The target is an archaeal transcriptional regulator of the ArsR family: MVPYDRCFRTLANPLRIRIIELLKKRPMAVGELSKQLNAERSKVSHALKKLKECNFVESERRGKYNIYSLTKSVLNDVKVKGNIFDVIKTHVEKYCKNKRRCRV

The starting design was a 67-residue minibinder: HLSPEEKRKQDERLLSAFLEFAEVLKAYAKEKGETEKFKKYIEKRMEFFKGHGVNPELVEEVYKKLQ

Here is the predicted structure of the unmutated complex.
Amino acid sequence: MVPYDRCFRTLANPLRIRIIELLKKRPMAVGELSKQLNAERSKVSHALKKLKECNFVESERRGKYNIYSLTKSVLNDVKVKGNIFDVIKTHVEKYCKNKRRCRV
Amino acid sequence: HLSPEEKRKQDERLLSAFLEFAEVLKAYAKEKGETEKFKKYIEKRMEFFKGHGVNPELVEEVYKKLQ
Repeated sequence: MVPYDRCFRTLANPLRIRIIELLKKRPMAVGELSKQLNAERSKVSHALKKLKECNFVESERRGKYNIYSLTKSVLNDVKVKGNIFDVIKTHVEKYCKNKRRCRV
Repeated sequence: HLSPEEKRKQDERLLSAFLEFAEVLKAYAKEKGETEKFKKYIEKRMEFFKGHGVNPELVEEVYKKLQ
């Protein structure tokens, strides 16, 4: 059995689930995520860091801002109509186990 | 090599983490009106755990807690 427990603990957070849902729609900066979630910037930034450590999201600098998106390999495997359950399933089965940080 | 006791503790740790996540996902699914999709996801995940060597009695305990 592969050690998915770290991925599950990462996802055991309502804010992190909501972030994944929003990023499934399109890439966003921390400020936009904070506004849409009505959550403090620091809490959103921390959640993004945790999601990035488990390879759920990646970031790209555009000017002064970092733009976050779901990891592109996950997006390639999840159909446009796929729901958040499909995103989580795909990541846990295919991408989490290939990263050392997700195994522990 | 894991002893039977070590294997059981590994399974318990995995399933405890999954249960915490599943409770959050259940609340999300209820909020979105997607309870049926949540049920289907859980059922498939339970089969996955049993098929990959996770203790089936522990898996059933988690399934019961999520009903």

The site was mostly helical, with nonpolar target residues such as Phe8, Leu11, Ala12, Ile17, Phe85 and Ile88 alongside charged ones such as Asp5, Arg18, Glu21, Lys89 and Glu93. The binder met it with Leu14, Phe18, Phe21, Val24, Leu25 and Tyr28 from its first helix, and Phe38, Tyr41 and Arg45 from its second, among others. All structures and outcomes described here are computed predictions, untested by experiment. Each mutant was built on and compared with the best design so far, called the working design.

Leu25→Gln, in the first helix, ranked far lower than the starting design. The leucine had rested against target Phe85, and the mutant could not be placed reliably on the target. A polar amide was probably a poor partner for that aromatic ring.

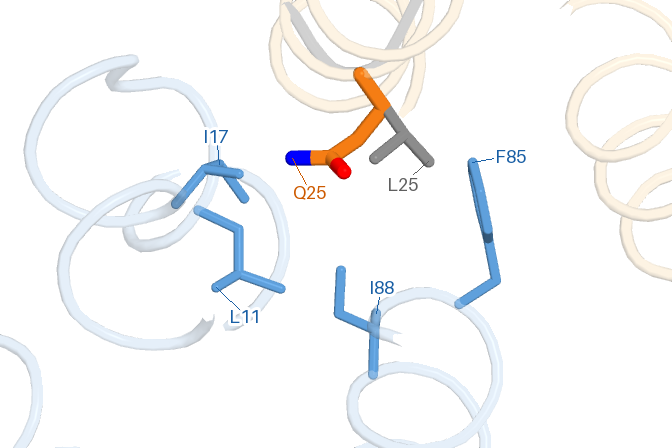
Leu25→Gln, overlaid on the earlier pose, with the old side chain gray, the new one orange, and target Leu11, Ile17, Phe85 and Ile88 blue. The close-ups each come from a single predicted structure, whose polar contacts are dashed; the description keeps to bonds found in a majority of the models.

Phe38→Ile, in the second helix, was predicted to destabilize the complex greatly. Binder Phe38 had also leaned on target Phe85, and no dependable arrangement emerged without it. The shorter, branched isoleucine may have been unable to replace the contact between rings.

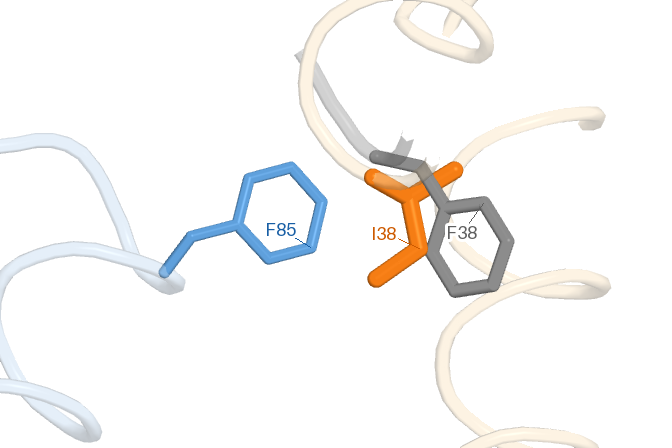
Phe38→Ile beside target Phe85.

Tyr28→Phe and Tyr41→Phe together ranked higher, and both entered the working design. Binder Phe28 gave up the tyrosine's hydrogen bond to target Glu21, but still lay against target Ile17, Glu21 and Ile84 and now reached Arg18. Binder Phe41 kept target Phe85 and Lys89 and added Ile88. Removing the hydroxyls perhaps let the rings settle more closely, though neither edit could be credited alone.

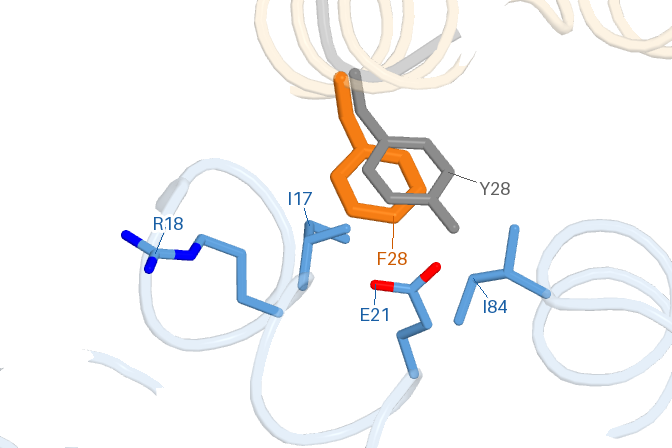
Tyr28→Phe among target Ile17, Arg18, Glu21 and Ile84.

A mutant combining Val24→Tyr with Phe41→Ile ranked far lower. Binder Val24 had fitted against target Ala12, Asn13 and Pro14, where a loop leads into a helix. Tyrosine may have been too large there, or isoleucine too short to cover target Phe85, Ile88 and Lys89. The mutant's position was too uncertain to tell.

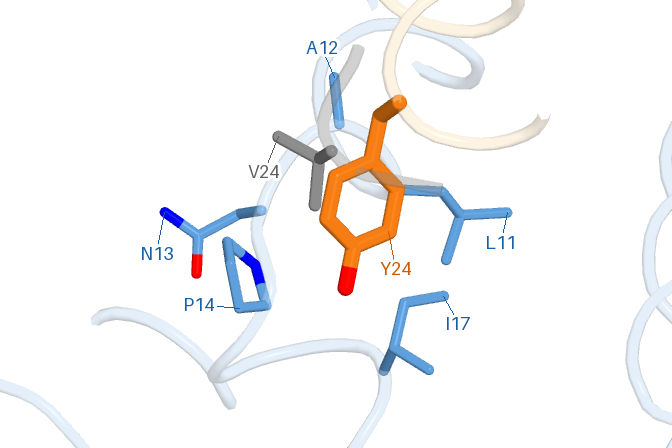
Val24→Tyr near target Ala12, Asn13 and Pro14.

Leu25→Asp was predicted to destabilize the complex severely. In the working design this leucine touched target Phe85 and Ile88, whereas the mutant found no convincing fit. Burying a carboxylate is costly, and the result suggested, as glutamine had, that this spot needed a nonpolar side chain.

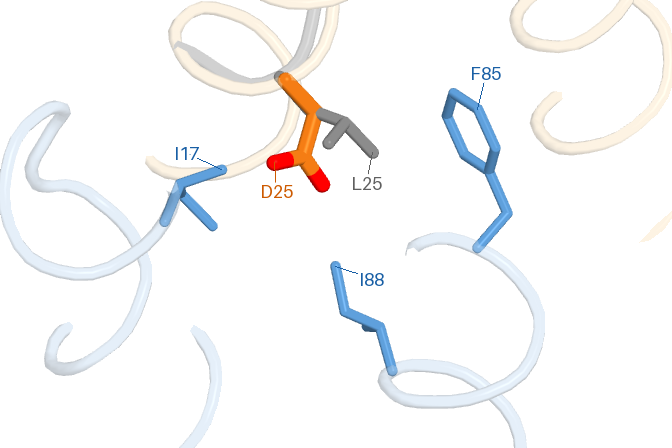
Leu25→Asp, overlaid on the earlier pose, with target Ile17, Phe85 and Ile88.

With Phe28→His and Phe41→Leu, the design ranked much lower. The original rings had covered the patches around target Ile17 and Phe85, respectively, and the new contacts could not be established. Histidine is smaller and more polar, and leucine lacks a flat face, so either could have been responsible.

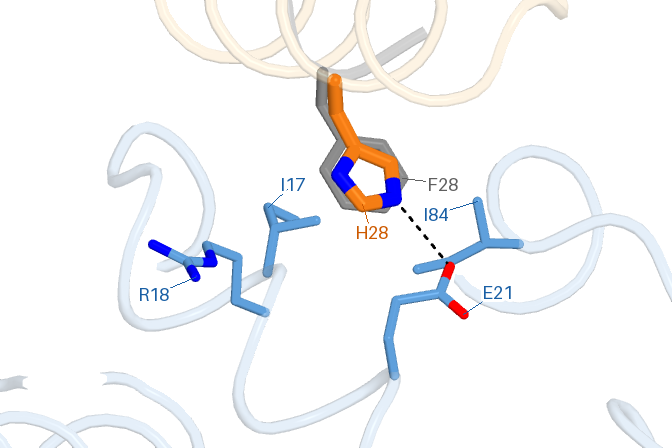
Phe28→His among target Ile17, Arg18, Glu21 and Ile84.

Lys32→Ser, in the first helix, ranked lower. The lysine had formed a salt bridge with target Glu21, while the short, neutral serine made no lasting contact. Binder Phe28 also lost touch with target Arg18, so the charge pair may have helped hold this part of the helix in place.

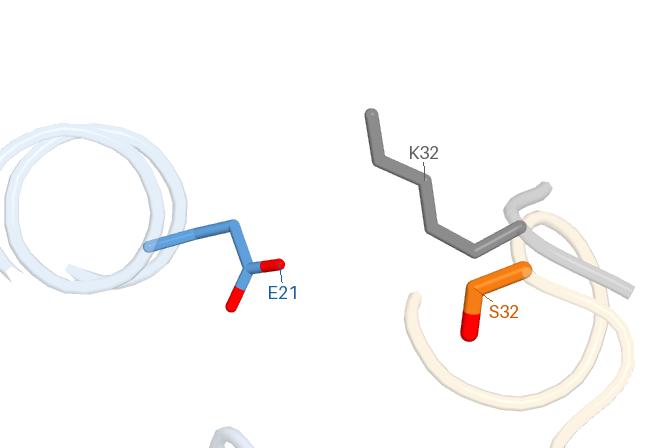
Lys32→Ser opposite target Glu21.

Pairing Leu14→Arg with Ala29→Leu was predicted to destabilize the complex strongly. Binder Leu14 had sat against target Tyr4 and Phe8, and binder Ala29, farther along the same helix, had only grazed target Phe85. No trustworthy placement resulted. A charge on the aromatic patch and crowding near Phe85 were both plausible causes.

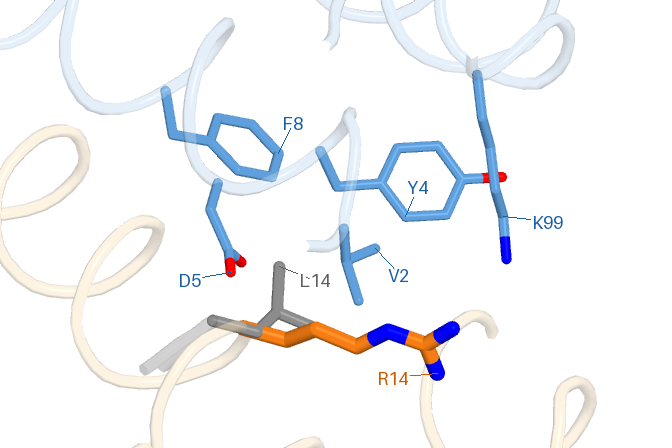
Leu14→Arg near target Tyr4, Asp5 and Phe8.

Phe21→Glu ranked far below the working design. This first-helix ring had occupied the middle of the site, against target Phe8, Leu11, Ala12 and Ile88. The mutant had no well-defined binding mode, probably because glutamate both removed nonpolar surface and brought a charge into oily surroundings.

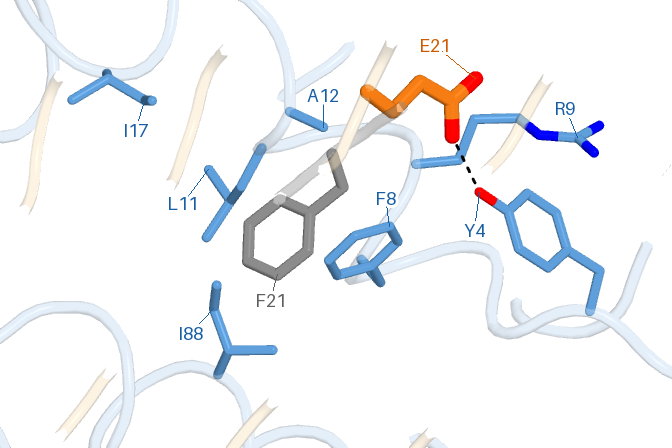
Phe21→Glu among target Phe8, Leu11, Ala12 and Ile88.

For Leu14→Trp, the prediction was a large destabilization. Tryptophan kept the leucine's contact with target Tyr4 but lay against Asp5 instead of Phe8. Elsewhere, binder Phe49 lost target Phe8 and binder Phe28 lost target Arg18. The bulky indole seemed to disturb packing well beyond its own neighbourhood.

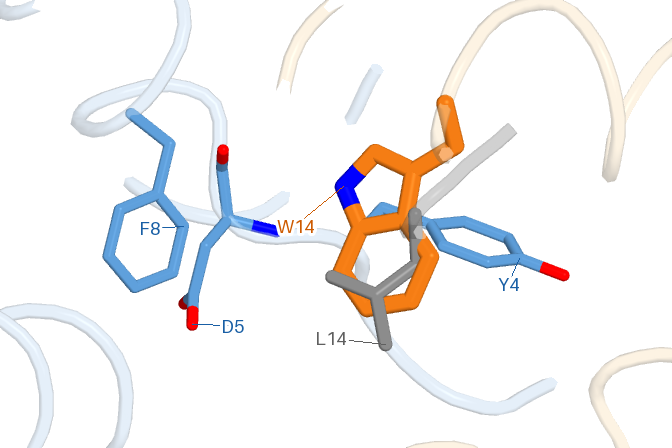
Leu14→Trp beside target Tyr4, Asp5 and Phe8.

Lys44→Glu, in the second helix, was predicted to stabilize the complex and was carried forward. The lysine had made no persistent contact, whereas glutamate formed a salt bridge with target Lys89. Reversing the charge apparently put an idle position to use, although binder Arg45 now also sat close to that positive target lysine.

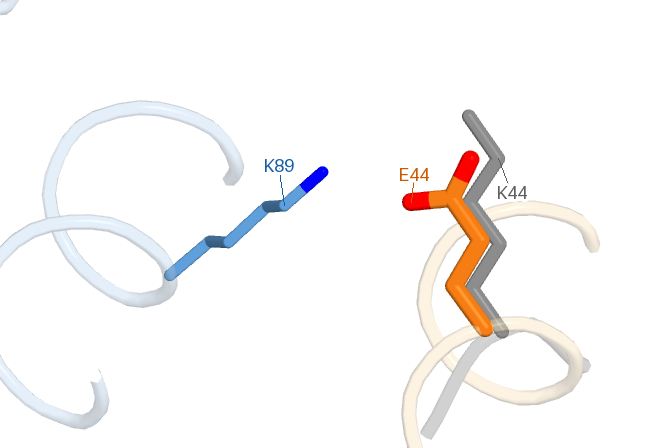
Lys44→Glu next to target Lys89.

The mutant carrying Arg13→Ala and Phe28→Ile ranked far lower. Binder position 13 only brushed target Asp5 and Arg9, before and after. Binder Ile28, however, kept target Ile17 while losing Arg18, Glu21 and Ile84. Binder Val24 also lost target Asn13, and binder Leu25 and Phe41 lost target Ile88. These changes pointed toward the missing ring, though the edits were not tested separately.

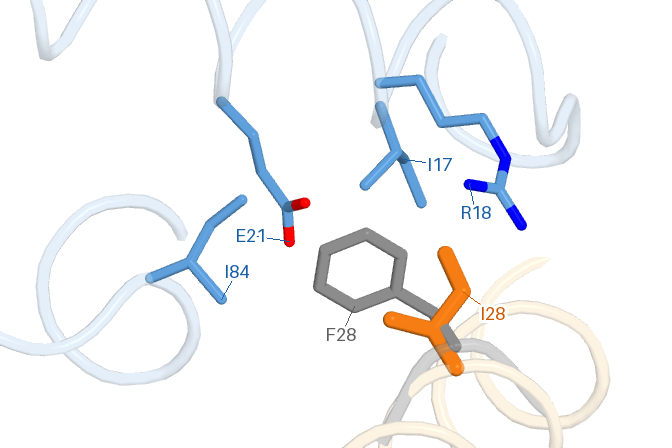
Phe28→Ile among target Ile17, Arg18, Glu21 and Ile84.

Together, Phe21→Val and Phe41→Leu were predicted to destabilize the complex greatly. Both binder rings had touched target Ile88 and the surface around it. Smaller side chains probably left that area underfilled, but the mutant gave no reliable structure in which to check.

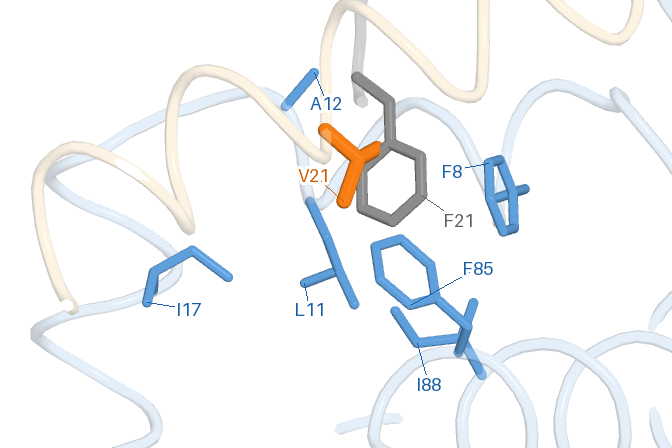
Phe21→Val near target Phe8, Leu11, Ala12 and Ile88.

Phe21→Tyr with Phe38→Leu ranked much lower. Although both edits were conservative, the binder's placement became uncertain. The added hydroxyl may have suited the nonpolar surface around target Leu11 and Ile88 poorly, or leucine may have failed to replace the ring against target Phe85.

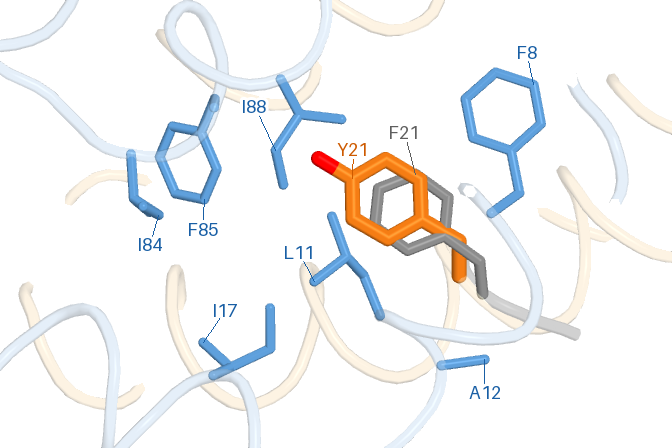
Phe21→Tyr with target Phe8, Leu11, Ala12, Phe85 and Ile88.

Arg45→Met ranked higher and joined the working design. The arginine had made a salt bridge with target Glu93 but had also lain near the like charge of target Lys89. Methionine instead touched target Phe8. Binder Glu44 now packed against target Lys89 as well as pairing with it, and binder Leu14 regained target Asp5. Less repulsion and more nonpolar contact evidently might outweigh a lost salt bridge.

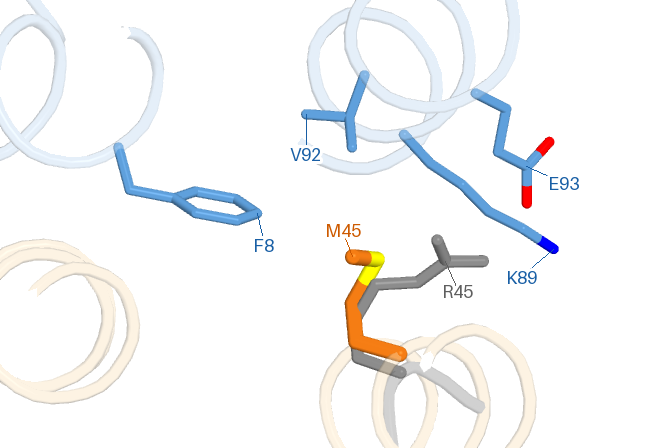
Arg45→Met among target Phe8, Lys89, Val92 and Glu93.

Phe21→Trp was predicted to destabilize the complex severely. Phenylalanine had nestled among target Phe8, Leu11, Ala12 and Ile88, but the tryptophan mutant could not be seated with any certainty. Being aromatic was apparently not enough, and the larger ring probably exceeded the space available.

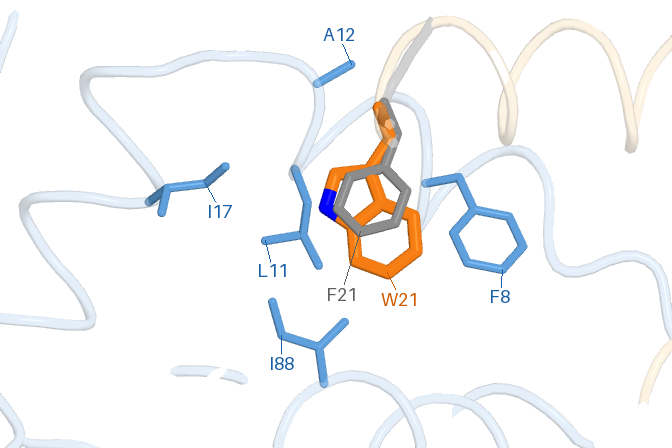
Phe21→Trp among target Phe8, Leu11, Ala12, Ile17 and Ile88.

Combining Phe18→Tyr and Leu25→Gln gave a mutant that ranked far lower. Binder Phe18 had contacted target Phe8, and binder Leu25 target Phe85; afterward, no clear arrangement emerged. Because Leu25→Gln alone had caused a large drop earlier, this result said little about tyrosine at position 18.

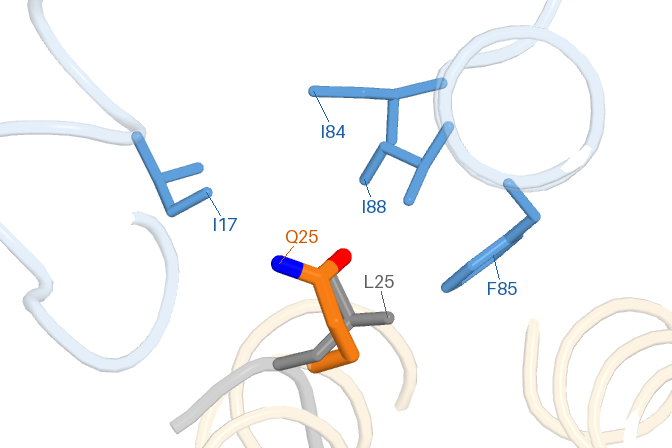
Leu25→Gln near target Ile17, Ile84, Phe85 and Ile88.

Glu31→Ser and Glu34→Ser were together predicted to stabilize the complex, and both were kept. In the first helix, Ser31 gave up a salt bridge with target Arg18 and made no steady contact. In the second, Ser34 only skimmed target Phe85, where the glutamate had packed. Binder Lys7 also came near the like charge of target Arg103. These contacts did not explain the gain.

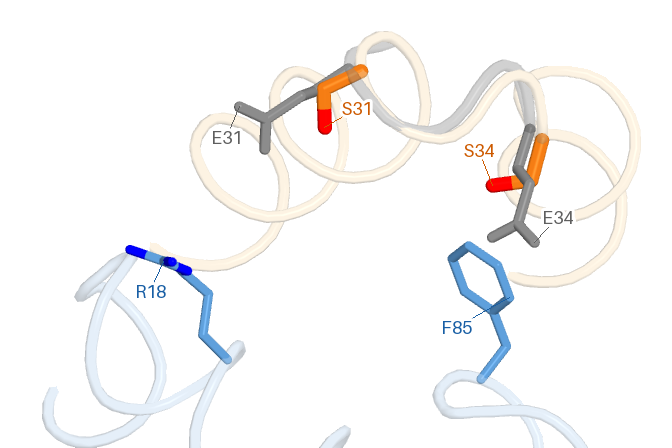
Glu31→Ser and Glu34→Ser with target Arg18 and Phe85.

That mutant was the best design overall, ranking far higher than the start, with a confidently predicted interface. It carried Tyr28→Phe, Glu31→Ser, Glu34→Ser, Tyr41→Phe, Lys44→Glu and Arg45→Met: HLSPEEKRKQDERLLSAFLEFAEVLKAFAKSKGSTEKFKKFIEEMMEFFKGHGVNPELVEEVYKKLQ

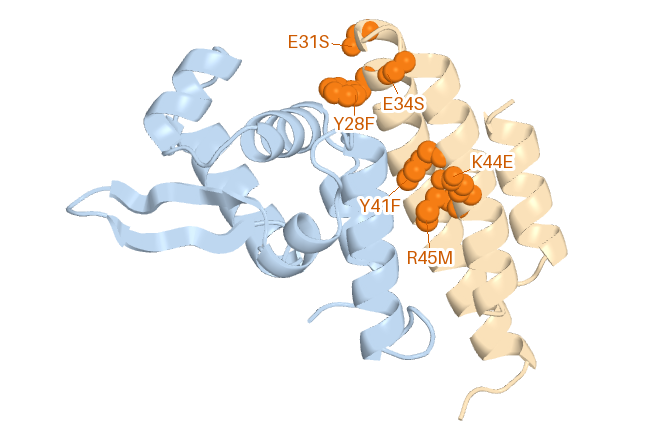
The whole final complex, with the target pale blue, the binder pale orange and the side chains that differ from the start as orange spheres.

The predictions favored a binder with a closely fitted nonpolar face. At its centre, binder position 21 preferred phenylalanine against target Phe8, Leu11, Ala12 and Ile88. Binder Leu25, Phe38 and Phe41 gathered around target Phe85, binder Phe28 covered target Ile17, Arg18 and Glu21, and the compact binder Val24 met the target's loop at Ala12 and Asn13. Binder Leu14, Phe18 and Phe49 surrounded target Phe8. Around this core, the favored choices were binder Lys32 opposite target Glu21, binder Glu44 opposite target Lys89, and an uncharged methionine at binder position 45, which finished against target Val92. Serines at binder positions 31 and 34 were favored as a pair, for reasons that remained unclear.

The predictions argued against polar or acidic side chains at binder position 25, a negative charge at 21, tryptophan at 14 or 21, isoleucine at 38, and loss of the lysine at 32. Mutants with side chains smaller than phenylalanine at 28 or 41 also ranked far lower, though each carried a second edit.